Biochemist: The target is a MarR family transcriptional regulator from Gammaproteobacteria.

Target sequence: MAKKAKPKIDWGPMGAFVIPKALMAHPDFRDLSPSALKVLMVLGYQLNGRNNGDLSATHVMLQEWGGMAEATLSKALKELQERNLIVKTRTNYKGRDGARCALYAVTWAPIDECPGKMLESSPTVTAPRKLTL

Starting binder: SNADAERLARRLREILGGPEDSDGPAPVLLELADEPDAVVVILFETRAELERRARVAERAGWRVLALFPIRRRRRQ

Here is the predicted structure of the unmutated complex.
Amino acid sequence: MAKKAKPKIDWGPMGAFVIPKALMAHPDFRDLSPSALKVLMVLGYQLNGRNNGDLSATHVMLQEWGGMAEATLSKALKELQERNLIVKTRTNYKGRDGARCALYAVTWAPIDECPGKMLESSPTVTAPRKLTL
Amino acid sequence: SNADAERLARRLREILGGPEDSDGPAPVLLELADEPDAVVVILFETRAELERRARVAERAGWRVLALFPIRRRRRQ
């Protein structure tokens, strides 16, 4: 049977953060702590359709979102990774040239190339996470 | 289900929501008219831009599920 074509929406430079309903029903997402859900929204806010893998959540950024203690932010990021909702695409680095924050991708969309960002992950054609319950 | 999307919208309002007169971006949770299996969260820098984008989405067959200001410290 032929599938109905859906219209494409140009979301502009801000893009759109898409969350499948199957993911919303999954315990990994449904049972997120409030802090982890907030951090996930900060990461998703950055999505522009070309940058899944270049998402960051730093203490400074969280000040723009009502604040979050550094320990709480660290725990939230760990929770998101343990639930396989994000993957780290670049570890943080401190050296002579300064510091670079860790970077992430959401797991239900393909990882993008993100040129110039020194990603430790290769781009993917498919999402790292299967949307099964 | 729509119940999961509505629960998410309620959680996001509680976690992110700010005063109605806030000029910060507002999350918009949309359900695809042709694919009811996903919700889209849209964040914009201004209410006017968000409302304009929501109208475009509705004309394209998306349903706007929630629209509220978010609590955010501004530097703009």

Structural biologist: All the structures and binding outcomes here are computed, not measured.

Biochemist: The first step is L12F and I15F, in the binder's first helix. L12 touches target L37 and M41, and I15 touches target P34, L37 and K38. What happens?

Structural biologist: Predicted binding is much weaker, with no reliable placement of the binder. The rings may be too bulky against the target's helix. The starting design stays.

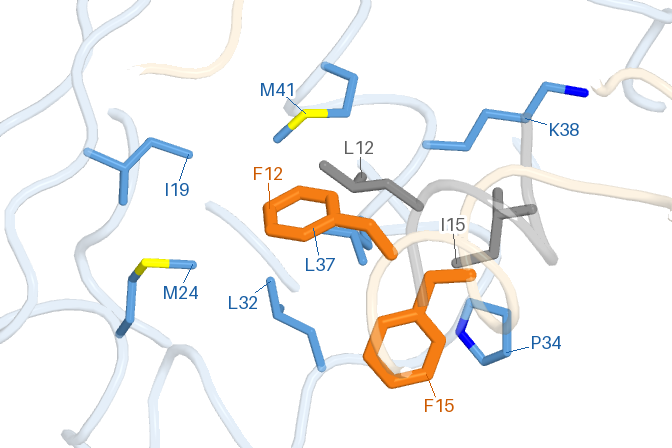
I15F and L12F near target P34, L37, K38 and M41, with old side chains gray, new ones orange and target residues blue. Each close-up shows one of several predicted models, with close polar atoms joined by dashes; a bond that most other predictions lack is treated as absent in the text.

Biochemist: What about I15L, L16V and V41L? Helix residue L16 touches target M41 and W65, and strand residue V41 pairs backbones with target F17.

Structural biologist: This is expected to be a weaker binder, so we drop it. L15 keeps the same partners and L41 adds target I19 and M41, but the shorter V16 loses M41, which may outweigh that gain.

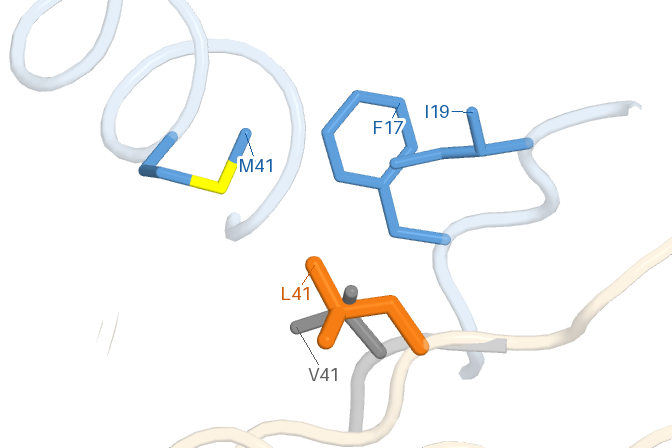
V41L with target F17, I19 and M41.

Biochemist: And D4Q, R7E and R72H? Helix residues D4 and R7 touch target A25 and, faintly, R30. Loop residue R72 hydrogen-bonds to target Y45 and forms a salt bridge with E64.

Structural biologist: Predicted binding is about the same, and nothing is kept. Q4 adds target M24, E7 makes no lasting contact, and H72 bonds to the backbone of target E64. The salt bridge seems dispensable.

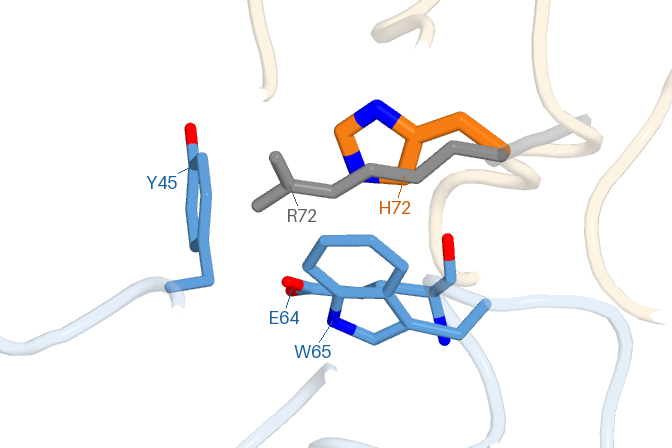
R72H with target Y45, E64 and W65.

Biochemist: Next come I15W, F44Y and I70V. Strand residue F44 rests on target M14, and loop residue I70 on target W65.

Structural biologist: We discard this one, as predicted binding is much weaker. W15 and V70 lose their partners, Y44 only grazes target W11, and binder L16 leaves target W65. The lost hydrophobic packing probably matters.

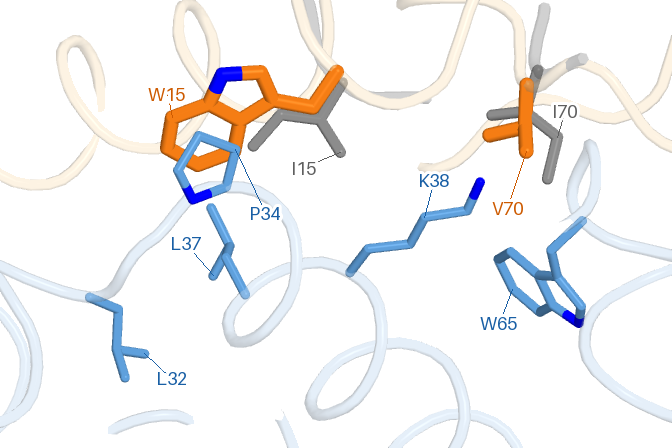
I15W and I70V with target P34, L37, K38 and W65.

Biochemist: How about L8Y, L43Y and R53T? L8 sits against target M24, F29 and L37, and L43 against target Y45. R53, in the second helix, brushes the loop around target W11.

Structural biologist: Predicted binding is weaker, so these go too. Y8 adds target I19, and Y43 hydrogen-bonds to the backbone of target M41 and Y45. However, T53 loses contact, binder L16 loses target M41, and binder A60 loses target I9. The tyrosines may gain contacts by displacing others.

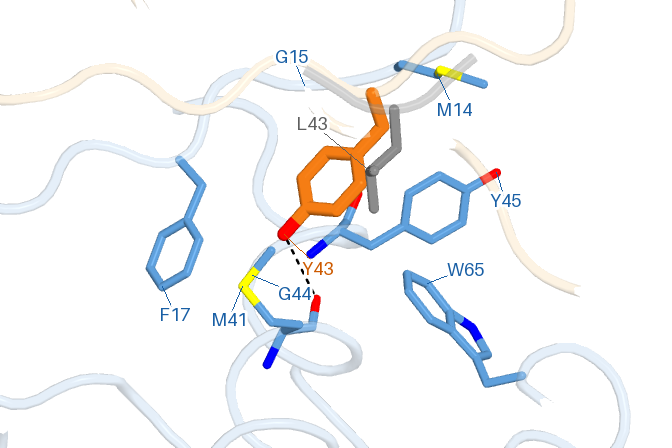
L43Y with target F17, M41, G44, Y45 and W65.

Biochemist: What if L8R and F44I replace the leucine on target M24, F29 and L37 and the ring on target M14?

Structural biologist: That is expected to be a much weaker binder, with no dependable position on the target, and it is dropped. Burying a charge in that hydrophobic patch is a likely cost, though F44I could contribute.

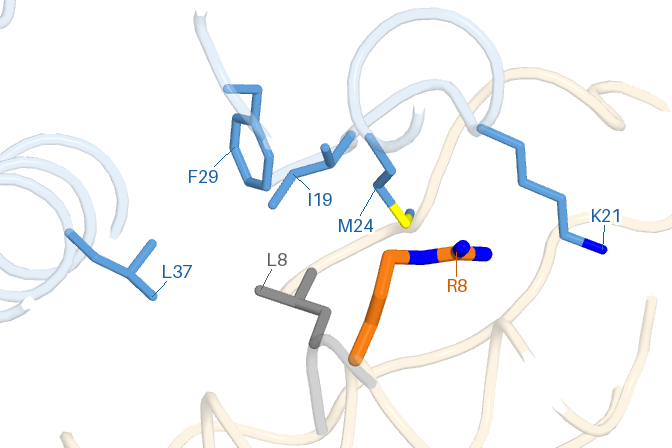
L8R, laid onto the earlier design's pose, with target M24, F29 and L37.

Biochemist: Now R72V and R75H, in the binder's tail? R72 holds target Y45 and E64, while R75 has no regular partner.

Structural biologist: Predicted binding is essentially unchanged, so the starting design remains. V72 just skims target E64 and H75 stays free, again suggesting that R72's polar bonds add little.

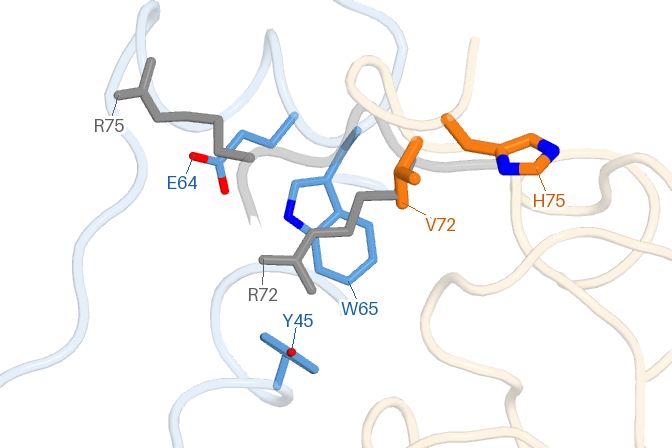
R72V and R75H with target Y45, E64 and W65.

Biochemist: What of S1D, E35D and V39A? Loop residues S1 and E35 graze target K21 and K6, respectively. V39 pairs backbones with target I19 and touches K21 and M24.

Structural biologist: They make no real difference to predicted binding and are not kept. Both aspartates brush target K21, and A39 retains only light contacts. Binder I42 picks up target I19, perhaps compensating.

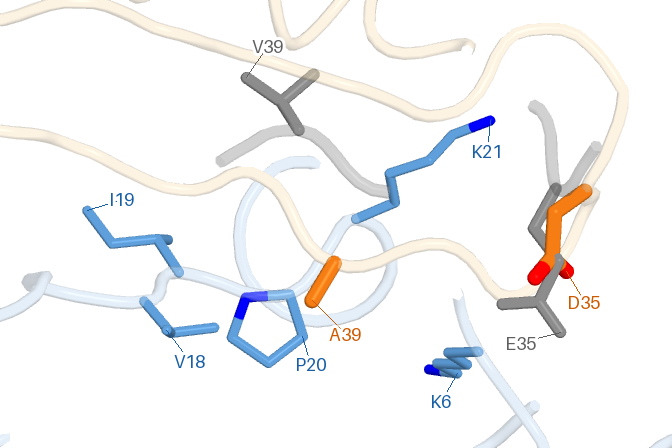
V39A and E35D with target K6, I19 and K21, the old binder laid onto the new pose.

Biochemist: Then A5L, L8R and L43W? Helix residue A5 lightly touches target M24, beside L8's patch, and L43 lies on target Y45.

Structural biologist: Predicted binding is far weaker, the docking is uncertain, and we set it aside. L8R recurs, which strengthens the suspicion about a buried charge without isolating it.

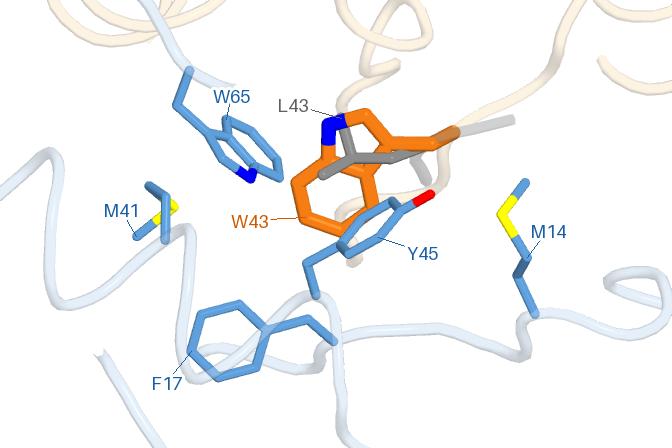
L43W with target F17, M41, Y45 and W65.

Biochemist: How do L12W, E35Q and D37A fare? L12 meets target L37 and M41, E35 skims target K6, and loop residue D37 pairs backbones with target K21.

Structural biologist: We expect a much weaker binder and keep none of them. No trustworthy arrangement emerges. Alanine can still make backbone bonds, so tryptophan's bulk is the likelier cause.

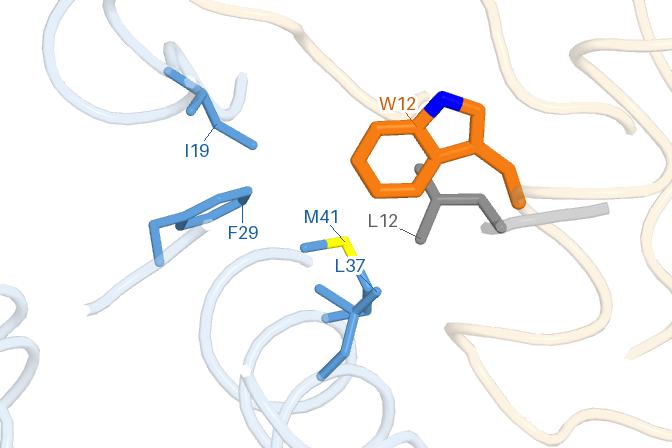
L12W, laid onto the earlier design's pose, with target F29, L37 and M41.

Biochemist: And L12F with E35Q, at two of those same positions?

Structural biologist: Predicted binding is again much weaker, and the pair is dropped. Both residues keep their partners, so the contacts don't explain it. Still, every variant with a ring at binder position 12 fares poorly, suggesting a tight fit.

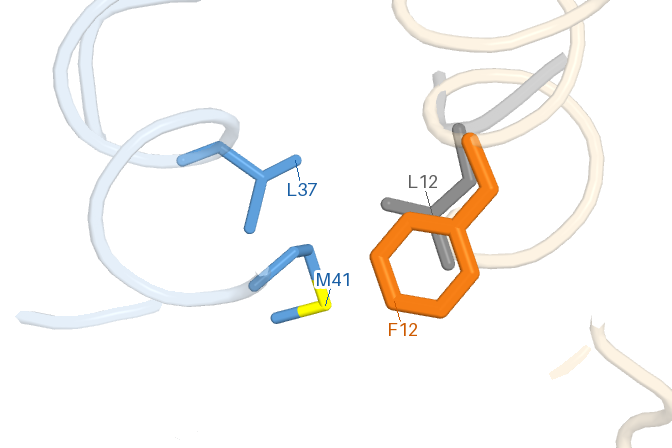
L12F with target L37 and M41.

Biochemist: What about E31G, R71Q and R73L? Strand residue E31 forms a salt bridge with target K21. In the tail, R71 brushes target E64 to G66, and R73 hydrogen-bonds to target Q63.

Structural biologist: Predicted binding holds level, and the starting design stays. G31 and Q71 lose contact, and L73 only grazes target E64. These polar contacts may be worth little because water competes for them.

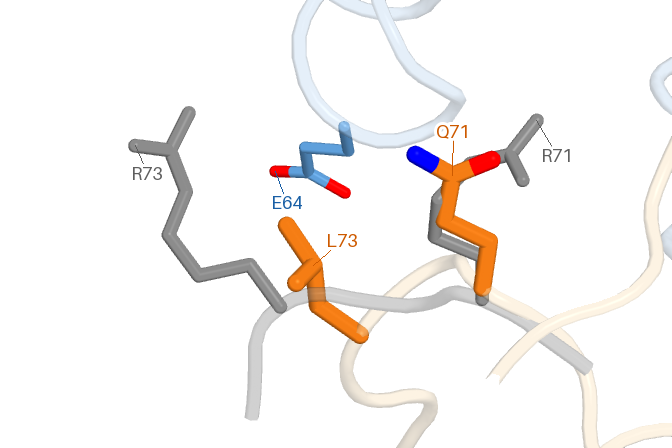
R73L and R71Q with target E64, the old binder laid onto the new pose.

Biochemist: Next are N2D and R72F. N2, in the first helix, hydrogen-bonds to target K21, and R72 still holds target Y45 and E64.

Structural biologist: Predicted binding is stronger, making this the best design so far. D2 forms a salt bridge with target K21, F72 lies against target E64 and W65, and binder D4 gains a salt bridge with target R30. Either the charge pairing or the new packing could be responsible.

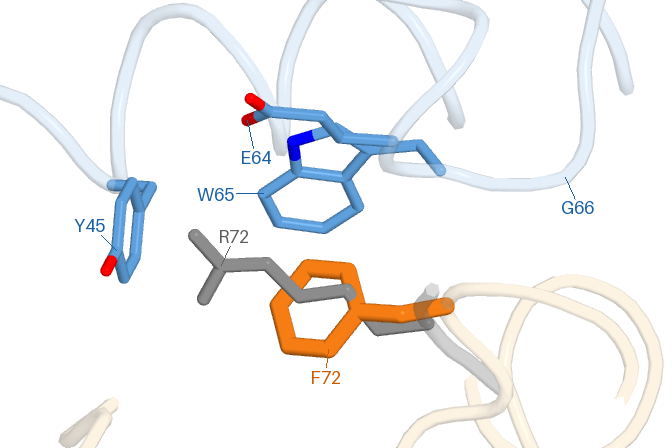
R72F with target Y45, E64, W65 and G66.

Biochemist: On that design, what do R7L, A38S and E45G do? R7 bonds to the backbone of target R30, close to its positive charge. Loop residue A38 now pairs backbones with target K21, and strand residue E45 grazes target M14.

Structural biologist: The result is expected to be a stronger binder, and all three carry forward. S38 keeps the backbone bond, L7 and G45 make no lasting contacts, and D4's salt bridge disappears. Relieving repulsion between the arginines may help, though R7L isn't tested alone.

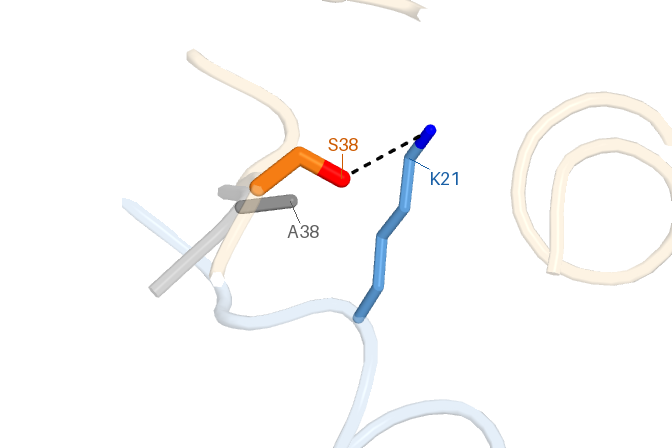
A38S with target K21.

Biochemist: And E31I, E35A and F72I? E31 pairs with target K21, E35 is now free, and F72 touches target E64 and W65.

Structural biologist: Predicted binding is similar, so the best design so far stands. A35 stays free, I72 touches target Y45 and W65, and I31 reaches target W11 as binder L30 leaves it. The exchanges may simply balance.

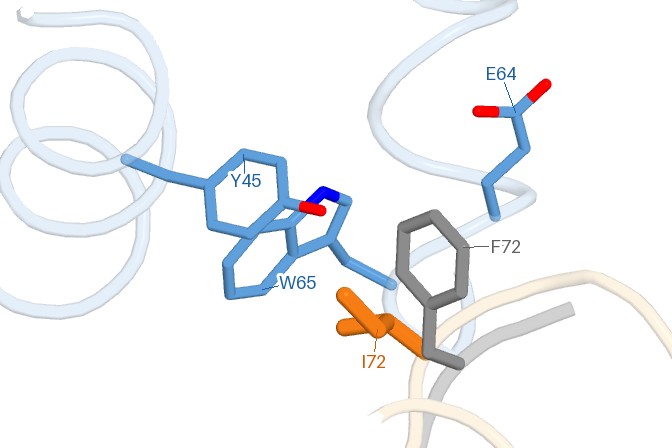
F72I with target Y45, E64 and W65.

Biochemist: How about E14R, P27V and F72L? Helix residue E14 and strand residue P27 have no regular target partners, and F72 sits on target E64 and W65.

Structural biologist: Predicted binding is stronger, and this becomes the best design so far. R14 and V27 remain out of contact. L72 adds target Y45, and binder F44 gains target W65. Leucine may fit better there, but the other replacements could act through the binder's fold.

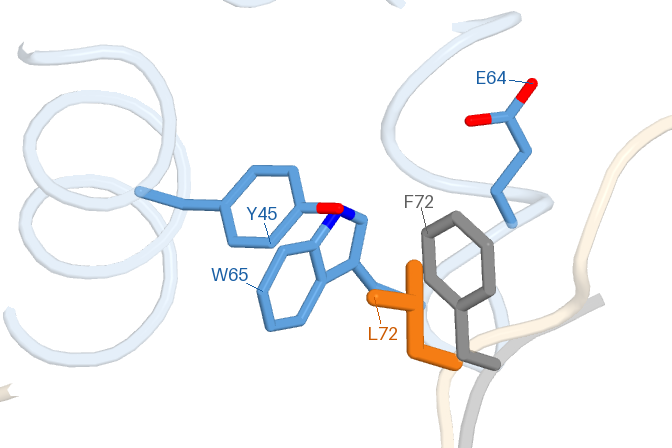
F72L with target Y45, E64 and W65.

Biochemist: What about P36I, I42Y and F44W? Loop residue P36 brushes target K21. I42 now pairs backbones with target F17 and touches I19 and M41, while F44 meets target Y45 and W65.

Structural biologist: This is expected to be a much weaker binder, so it is dropped. I36 loses contact, Y42 loses target I19, and W44 trades target W65 for M14. The larger rings probably disturb the strand's fit.

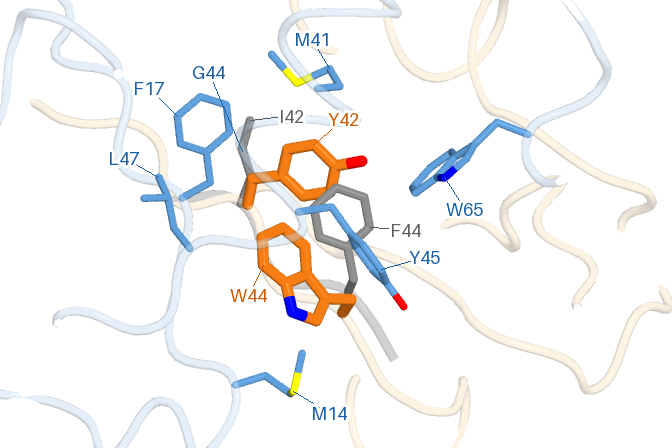
I42Y and F44W with target F17, M41, Y45 and W65.

Biochemist: And L72Q with R73K? L72 touches target Y45, E64 and W65, and R73 pairs backbones with target E64.

Structural biologist: Predicted binding stays much the same, and neither is kept. Q72 hydrogen-bonds to target Y45 and still touches W65, perhaps offsetting the lost leucine. K73 preserves the backbone bond.

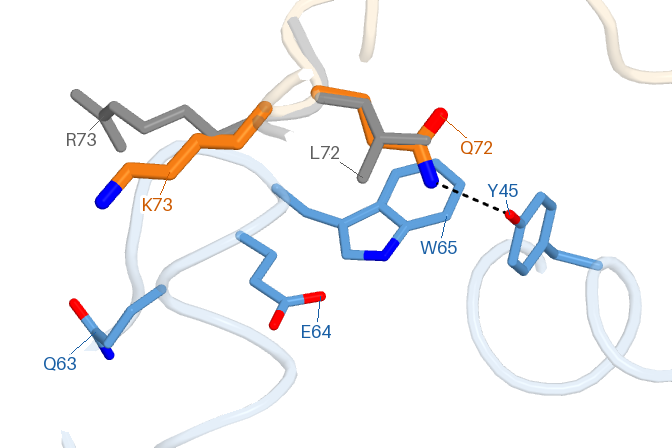
L72Q and R73K with target Y45, Q63, E64 and W65.

Biochemist: Which design is best overall?

Structural biologist: The one carrying N2D, R7L, E14R, P27V, A38S, E45G and R72L. Its modelled interface is confident, and predicted binding is much stronger than at the start.

Final binder: SDADAELLARRLRRILGGPEDSDGPAVVLLELADEPDSVVVILFGTRAELERRARVAERAGWRVLALFPIRLRRRQ

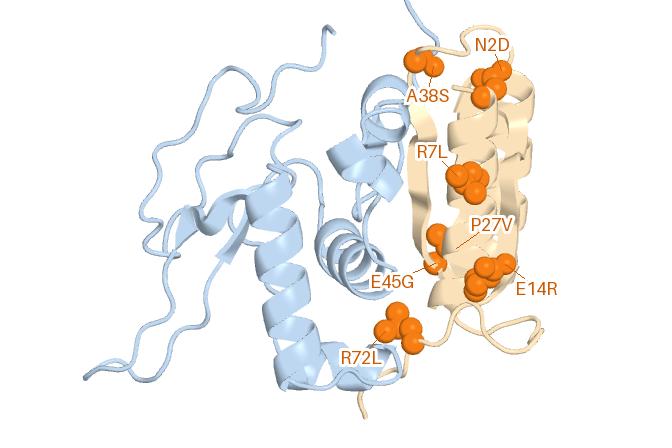
The whole final complex, with the target pale blue, the binder pale orange and side chains that differ from the start as orange spheres.

Biochemist: So what does this target want from a binder?

Structural biologist: The predictions favor aliphatic side chains at binder L8, L12, I15 and L16, covering target M24, F29, P34, L37, M41 and W65. They also favor a hydrophobic strand, with V40 and I42 pairing backbones with target I19 and F17, a register shifted by one residue from the start. Binder F44, I70 and L72 gather around target W65, although position 72 tolerates varied side chains. Binder L30, V41, L43 and W62 supply hydrophobic cover for target W11.

At the edges, the predictions lean toward an acidic residue near target K21 and no positive charge at binder position 7, beside target R30. They disfavor variants with rings at binder positions 12 or 15, arginine at 8, or larger aromatics along the pairing strand. Since replacements always come in groups, each single-position preference remains an inference.